# Fitting a minibinder to the edge of an Sm domain

The starting design is an 81-residue minibinder that lays its first strand alongside a strand of its target, an Sm domain-containing protein from Candidatus Scalindua sp. The structures and binding effects described here all come from computation, not experiment.

Target sequence: MIESKARDFMNEMIGKAVNVVLRNGVAYHGKLKAFDIHTNIVLEDCEEVNRGKRRKLNVVFIVGRNLEICLLDE

Starting binder sequence: MPPKRRLLLLYWDPELGGFRFLEVVMGEEEISEEEAEELIKALEKVKKAIKKSNFDPEYKESLISYIDEVIEYVKERKKSQ

Here is the predicted structure of the unmutated complex.
């Protein structure tokens, strides 16, 4: 698995819905806005679920170090 | 529900100390035994992360059900021998 190939696929998914789970269990469902080579990501129009509490966020920045999974299904 | 052509996974692999990226493209040719084993291992890890997540139980079941379908697809397209 190489960095440039993953970057190409992530570019194709900008604007698409993604499911994100952090290592502490906090979960997001939102639109992929941006990412970088360090796996930091920006989501738009997303819902955050944190221990049963939901909030809608216009923009959220997720540091790659906290990221457990990112699932894109299309 | 639109048909799904592609599943993309980005997940943390503690053994490598880094992220892994995997893709499953539905409707492709046969999948090698080595690739199928890798995909199934990754999909099982993603299921565990979803189960532990804060997503609603019903949403978790939906995601897990889809991942199980992808696992079954991978097993079916795996080359024998």

Binder residues L8, L10 and W12 form backbone hydrogen bonds with target L72, C70 and E68. On the binder's second strand, F21 and E23 lean against the target helix around F9. The binder's first helix covers target I69, the following loop reaches target G25, and the second helix passes over target N19.

Each variant is built on the best design so far, the current lead, and compared with it.

## The polar edges of the interface

What does R6Q+R20F, in the binder's two strands, do? It is predicted to be very harmful. Binder R6 starts with a salt bridge to target E12 and a backbone hydrogen bond to E74, while R20 has no steady partner. The variant cannot be placed on the target with confidence. Losing the charge pair is a plausible cause, but R20F may share the blame.

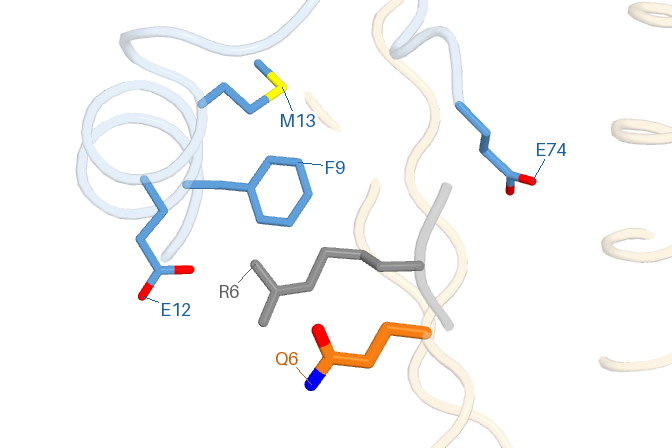
Binder R6Q, with the old side chain in gray, the new one in orange, and target F9, E12, M13 and E74 in blue. Here and below, any dashes link polar atoms that lie close in one sampled model; the text goes by what most predictions agree on, which may be fewer bonds.

How about D56S, in the loop between the binder's helices? This mutation is predicted to be harmless, and the lead stays. The aspartate forms a salt bridge with target R54, which serine only grazes, so that charge pair seems to contribute little.

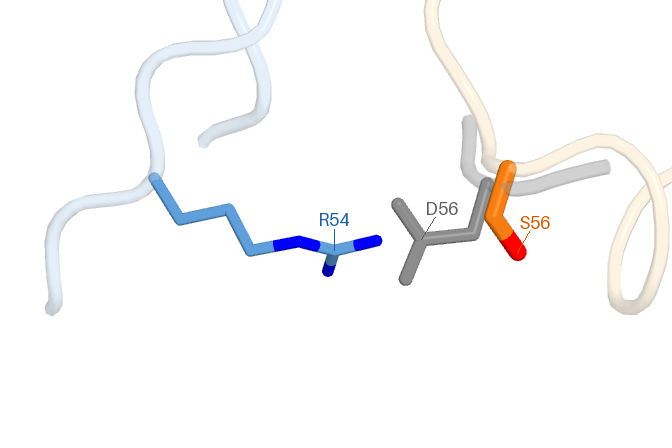
Binder D56S beside target R54.

What happens with Y59K, on the binder's second helix? It is predicted to be helpful and becomes the current lead. Tyrosine rests against target N19 and hydrogen-bonds to it and H29, whereas lysine keeps only the bond to N19. The contacts do not explain the gain, though a flexible, positive side chain may suit a spot near target D73.

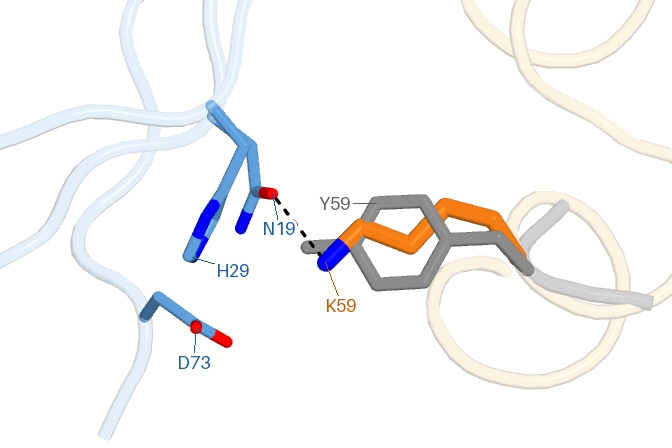
Binder Y59K with target N19, H29 and D73.

How does R6W fare on the first strand? The swap is predicted to be very harmful. In the current lead, binder R6 forms salt bridges with target E12 and E74, despite the positive K16 nearby. With tryptophan, no reliable binding arrangement emerges. Together with the glutamine variant, this suggests that the acidic patch wants a positive partner.

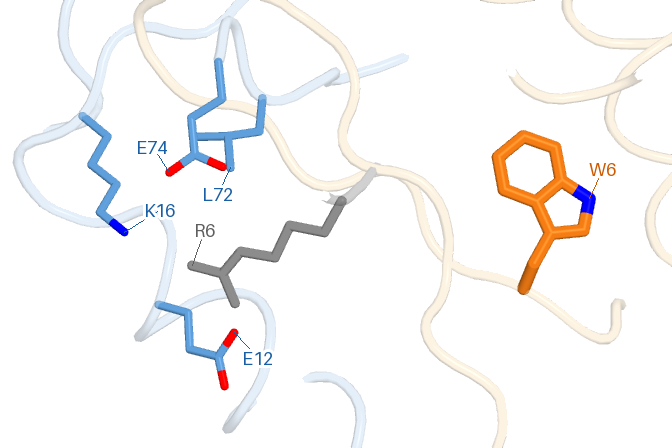
Binder R6W, laid onto the earlier design's pose, with target E12, K16, L72 and E74.

What if the second helix takes K59T+V70I? The pair is predicted to be strongly harmful. Threonine gives up lysine's hydrogen bond to target N19, perhaps because it is too short to reach. Binder position 70 has no steady target contact in either form, but an effect on the binder's own fold cannot be excluded.

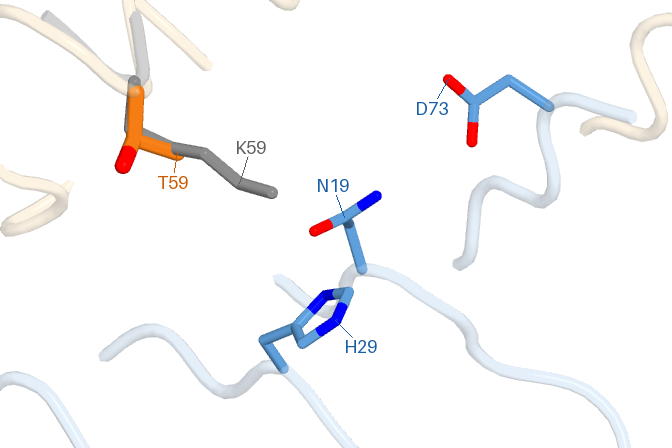
Binder K59T near target N19, H29 and D73.

And E23P+K59R, on the second strand and second helix? This variant is predicted to be harmful. Arginine bonds to and lies against target H29 instead of N19. Proline keeps the contact with target F9 and removes a negative charge near E12, but it lacks a backbone NH and generally fits strands poorly. Either mutation could account for the loss.

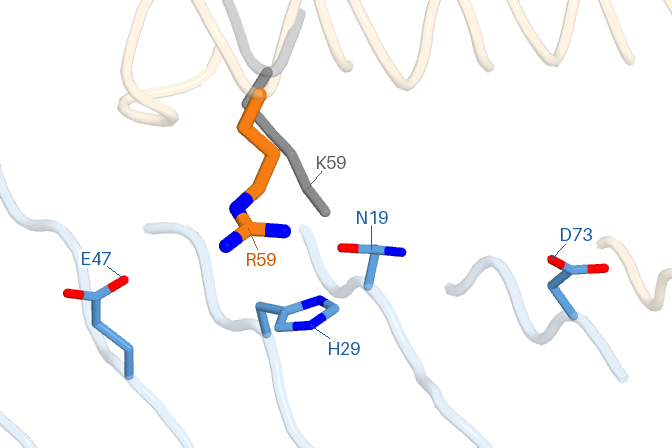
Binder K59R among target N19, H29, E47 and D73.

## The strand face and its surroundings

What comes of L10W+F19N+E23Y+K59N, spanning both strands and the second helix? The combination is predicted to be very harmful, leaving no dependable model of the complex. In the lead, binder L10 touches target M10 and T39, F19 touches T39 and L67, E23 meets F9, and K59 bonds to N19. Crowding this largely nonpolar face while making part of it polar could spoil the fit, though no mutation is isolated.

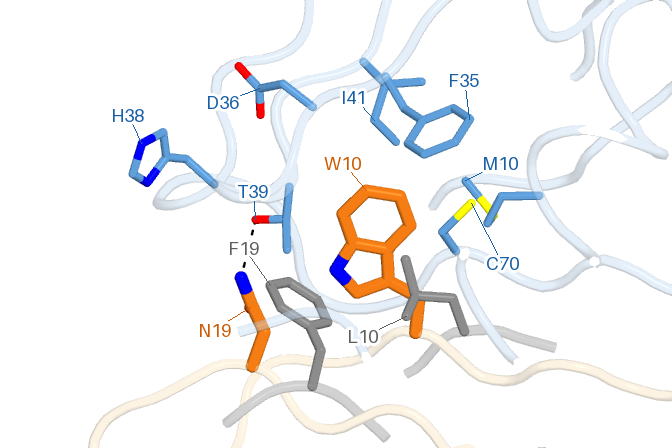
Binder L10W and F19N with target M10, F35, D36, H38, T39, I41 and C70.

Does F21Y, on the second strand, make a difference? It is predicted to be harmless and is not carried forward. Tyrosine still sits against target A6, F9 and M10, although the contact with M13 goes. The shared aromatic ring probably does the work, with room for the added hydroxyl.

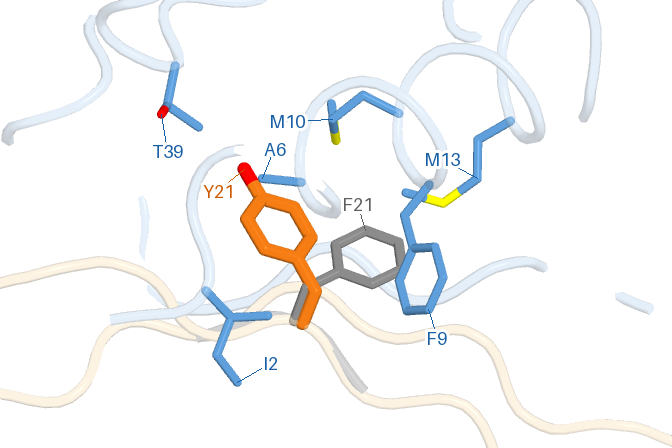
Binder F21Y with target I2, A6, F9, M10, M13 and T39.

What about K4R+N54Q, near the binder's N terminus and in the loop between its helices? These mutations are predicted to be harmless, leaving the lead unchanged. Neither residue at position 4 steadily engages the target. Glutamine preserves asparagine's backbone bond to target G25 and its fit against V26, V49 and N50, while another hydrogen bond moves from the backbone of G25 to that of R51.

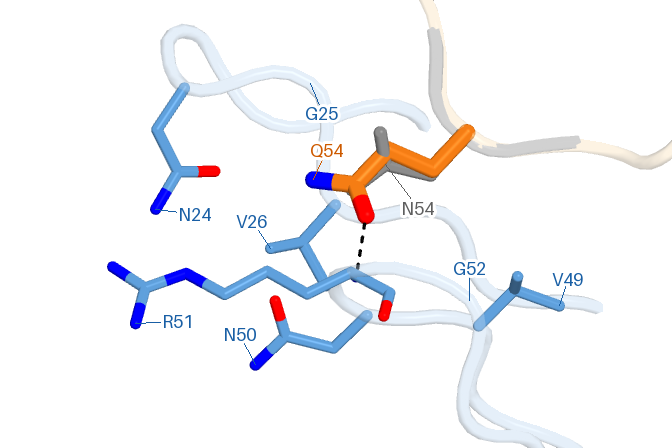
Binder N54Q with target residues including G25, V26, V49, N50 and R51.

Where does L10F+I31F+K59F+E76K, spread over the first strand, a loop and the second helix, take the design? The set is predicted to be harmful. Binder F10 reaches further than leucine, adding target M13 and L67 to its neighbors. Binder F59 lies against target N19 and H29 without a hydrogen bond, and positions 31 and 76 stay off the interface. The lost bond may matter, but the effects cannot be separated.

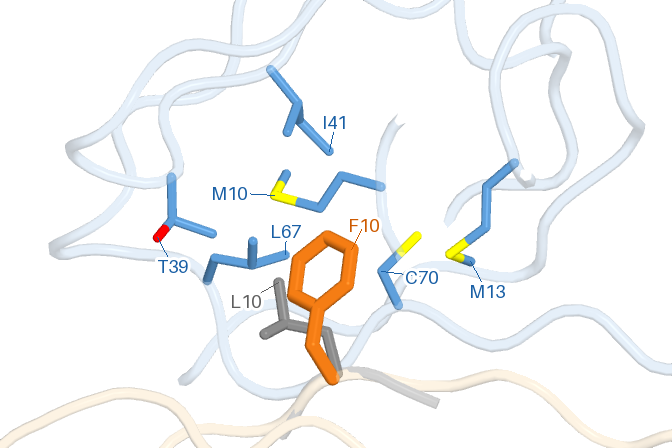
Binder L10F amid target M10, M13, T39, I41, L67 and C70.

## Around the loop and the second helix

How does the binder's loop respond to S53M+N54I? The change is predicted to be severely harmful. Serine sits against target V21, whereas methionine turns to target R23 and E68. Isoleucine now meets V21, giving up asparagine's bonds to G25 and contacts with V26, V49 and N50, and the binder shifts on the target. Larger or greasier side chains may keep this loop from seating as before.

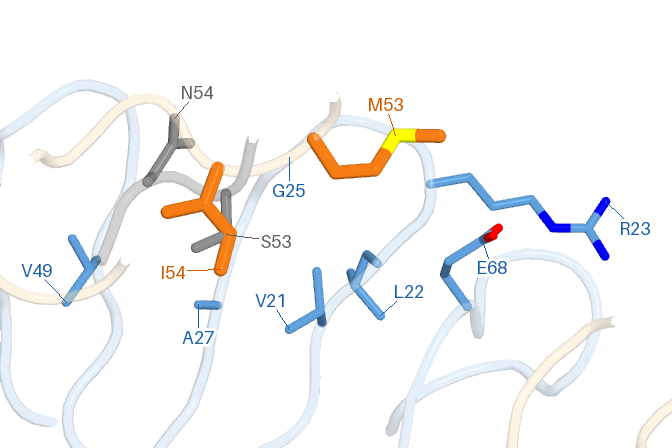
Binder S53M and N54I with target V21, L22, R23, G25, A27, V49 and E68.

What follows from L7W+L10N+F19Q+N54L, across the strands and loop? This variant is predicted to be very harmful, and its position on the target becomes uncertain. In the lead, binder L7 touches target L71, L10 and F19 meet T39, and N54 bonds to G25. Putting amides into the hydrophobic strand face is a likely cost, though the bulky tryptophan and the nonpolar loop residue could also contribute.

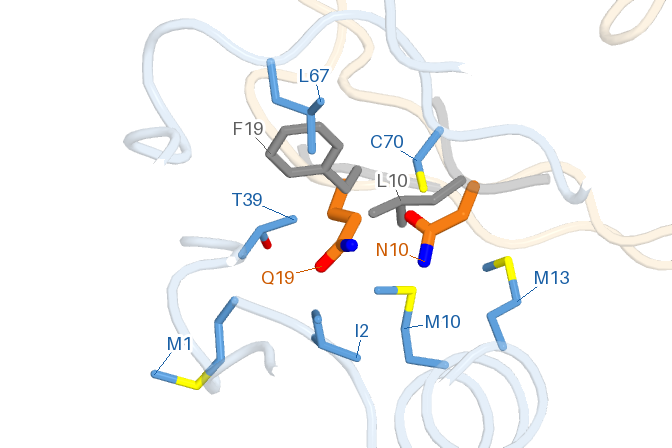
Binder L10N and F19Q, laid onto the earlier design's pose, with target residues including M10, M13, T39, L67 and C70.

What does K59W do on its own in the second helix? It is predicted to be strongly harmful. Tryptophan retains a hydrogen bond to target N19 and also leans on H29, so the contacts offer no clear reason. The bond alone is apparently not enough, and lysine's charge or slim shape may be what counts.

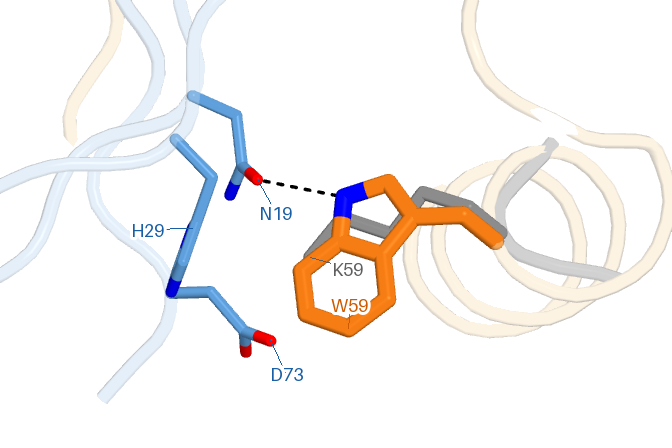
Binder K59W next to target N19, H29 and D73.

And N54D, in the loop? Aspartate is predicted to be harmless, and the lead is retained. It keeps the backbone bond to target G25 and the contacts with V26, V49 and N50, and it bonds to the backbone of R51 as glutamine does. The site appears to accept an acid as readily as an amide.

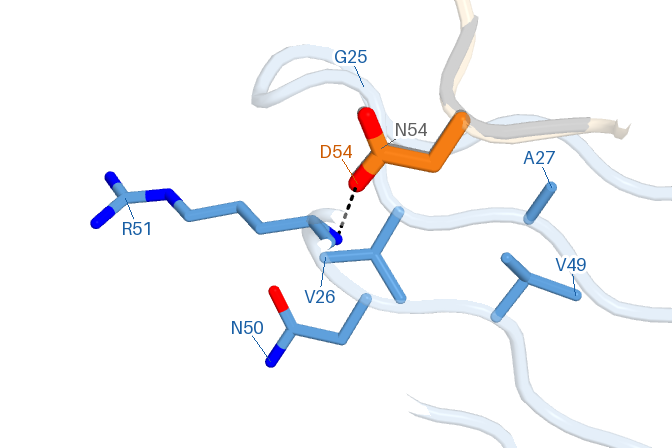
Binder N54D with target G25, V26, A27, V49, N50 and R51.

How does K4R+L22I+L39I+N54E, scattered from the N terminus to the loop, turn out? The combination is predicted to be helpful, and all its mutations enter the current lead. Binder R4 gains a salt bridge to target D73. Binder E54 keeps the loop's seat at target G25 and bonds to the backbone of R51, while I22 and I39, like the leucines they replace, have no steady target contact. The new charge pair may help, but K4R also appears in an earlier neutral variant, and no single mutation can take the credit.

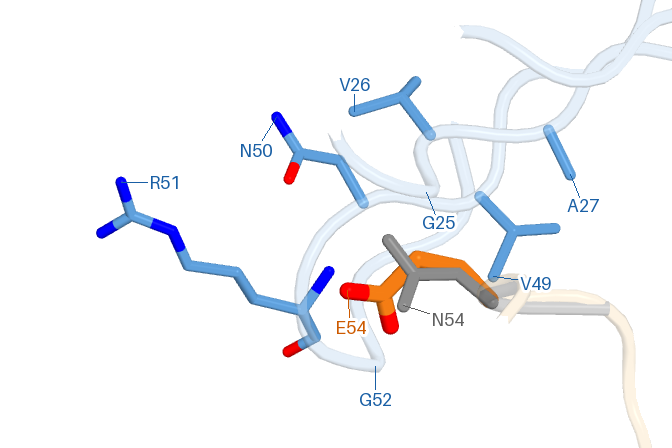
Binder N54E with target G25, V26, A27, V49, N50, R51 and G52.

## The target's helix and sheet surfaces

What happens when the strands take L10F+F19P? The pair is predicted to be harmless but is not adopted. Binder F10 loses target M10 while gaining M13, F35, I41 and L67. Binder P19 keeps target T39 and trades G64 and L67 for I37, and binder W12 loses its backbone bond to target E68. The ring added at 10 may compensate for the one removed at 19.

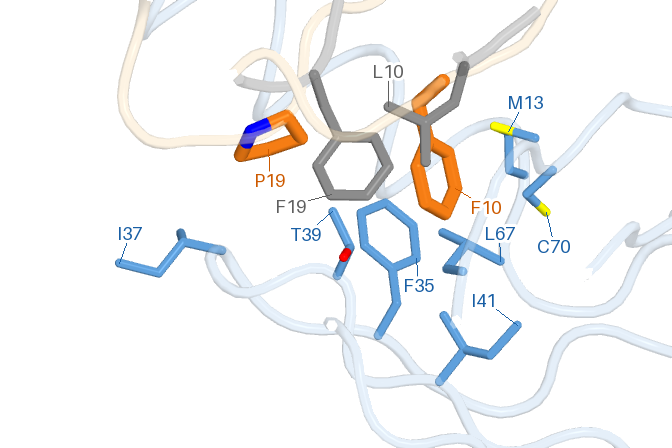
Binder L10F and F19P with target M13, F35, I37, T39, I41, L67 and C70.

What of M1S+E23K, at the N terminus and on the second strand? This variant is predicted to be helpful and takes over as the current lead. Lysine still rests on target F9, but where glutamate puts a like charge near target E12, it forms a salt bridge. Position 1 has no steady contact either way, so the charge reversal is the likelier explanation, although it is not tested alone.

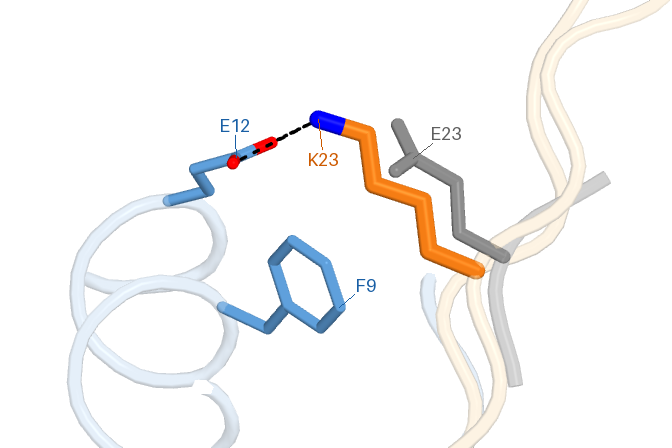
Binder E23K beside target F9 and E12.

How does K23R+F55L, on the second strand and in the loop, compare? It is predicted to be harmless, so the lead stands. Arginine keeps lysine's interactions with target F9 and E12. Leucine holds on to target V21 and A27 but loses the ring's contacts with N19 and Y28. Meanwhile, binder K59 exchanges its hydrogen bond to target N19 for a salt bridge with D73, which may offset the loss.

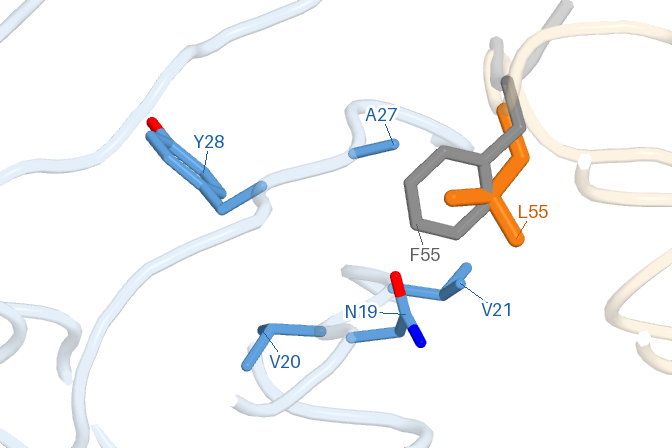
Binder F55L with target N19, V20, V21, A27 and Y28.

## The whole interface

The best design carries M1S+K4R+L22I+E23K+L39I+N54E+Y59K. It is predicted to bind far better than the start, and its interface is modelled with confidence.

Final binder sequence: SPPRRRLLLLYWDPELGGFRFIKVVMGEEEISEEEAEEIIKALEKVKKAIKKSEFDPEKKESLISYIDEVIEYVKERKKSQ

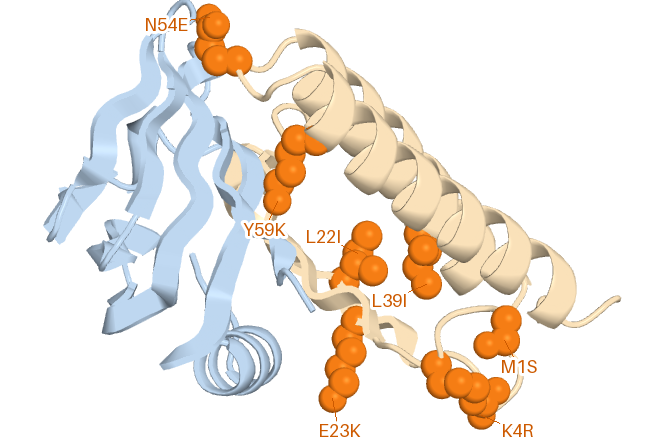
The final complex, with the target in pale blue, the binder in pale orange and the side chains that differ from the start as orange spheres.

The predictions favor a binder that pairs its backbone with the target strand from E68 to L72 and surrounds that seam with hydrophobic side chains. Binder L7 through L10, W12, F19 and F21 do this, with V46 and A49 covering target I69. Tyrosine is tolerated at 21, as is the joint swap L10F+F19P, but the variants that put amides at 10 or 19, alongside other mutations, fare very poorly.

At the edges, the predictions favor positive charge facing target E12, with arginine at binder position 6 and lysine or arginine at 23. At 59, opposite target N19, lysine is the best of the residues tried, and tryptophan is one to avoid both there and at 6. Not every salt bridge matters equally: the one from binder D56 appears dispensable, and the one from R4 does not persist in the final model.

In the binder's loop, the favored pattern is a small residue at 53, an amide or acid at 54 with its backbone bonded to target G25, and phenylalanine or leucine at 55 over target V21 and A27. Both variants with a hydrophobic residue at 54 also carry other mutations, but both are predicted to bind far worse, so a polar side chain is the safer choice there.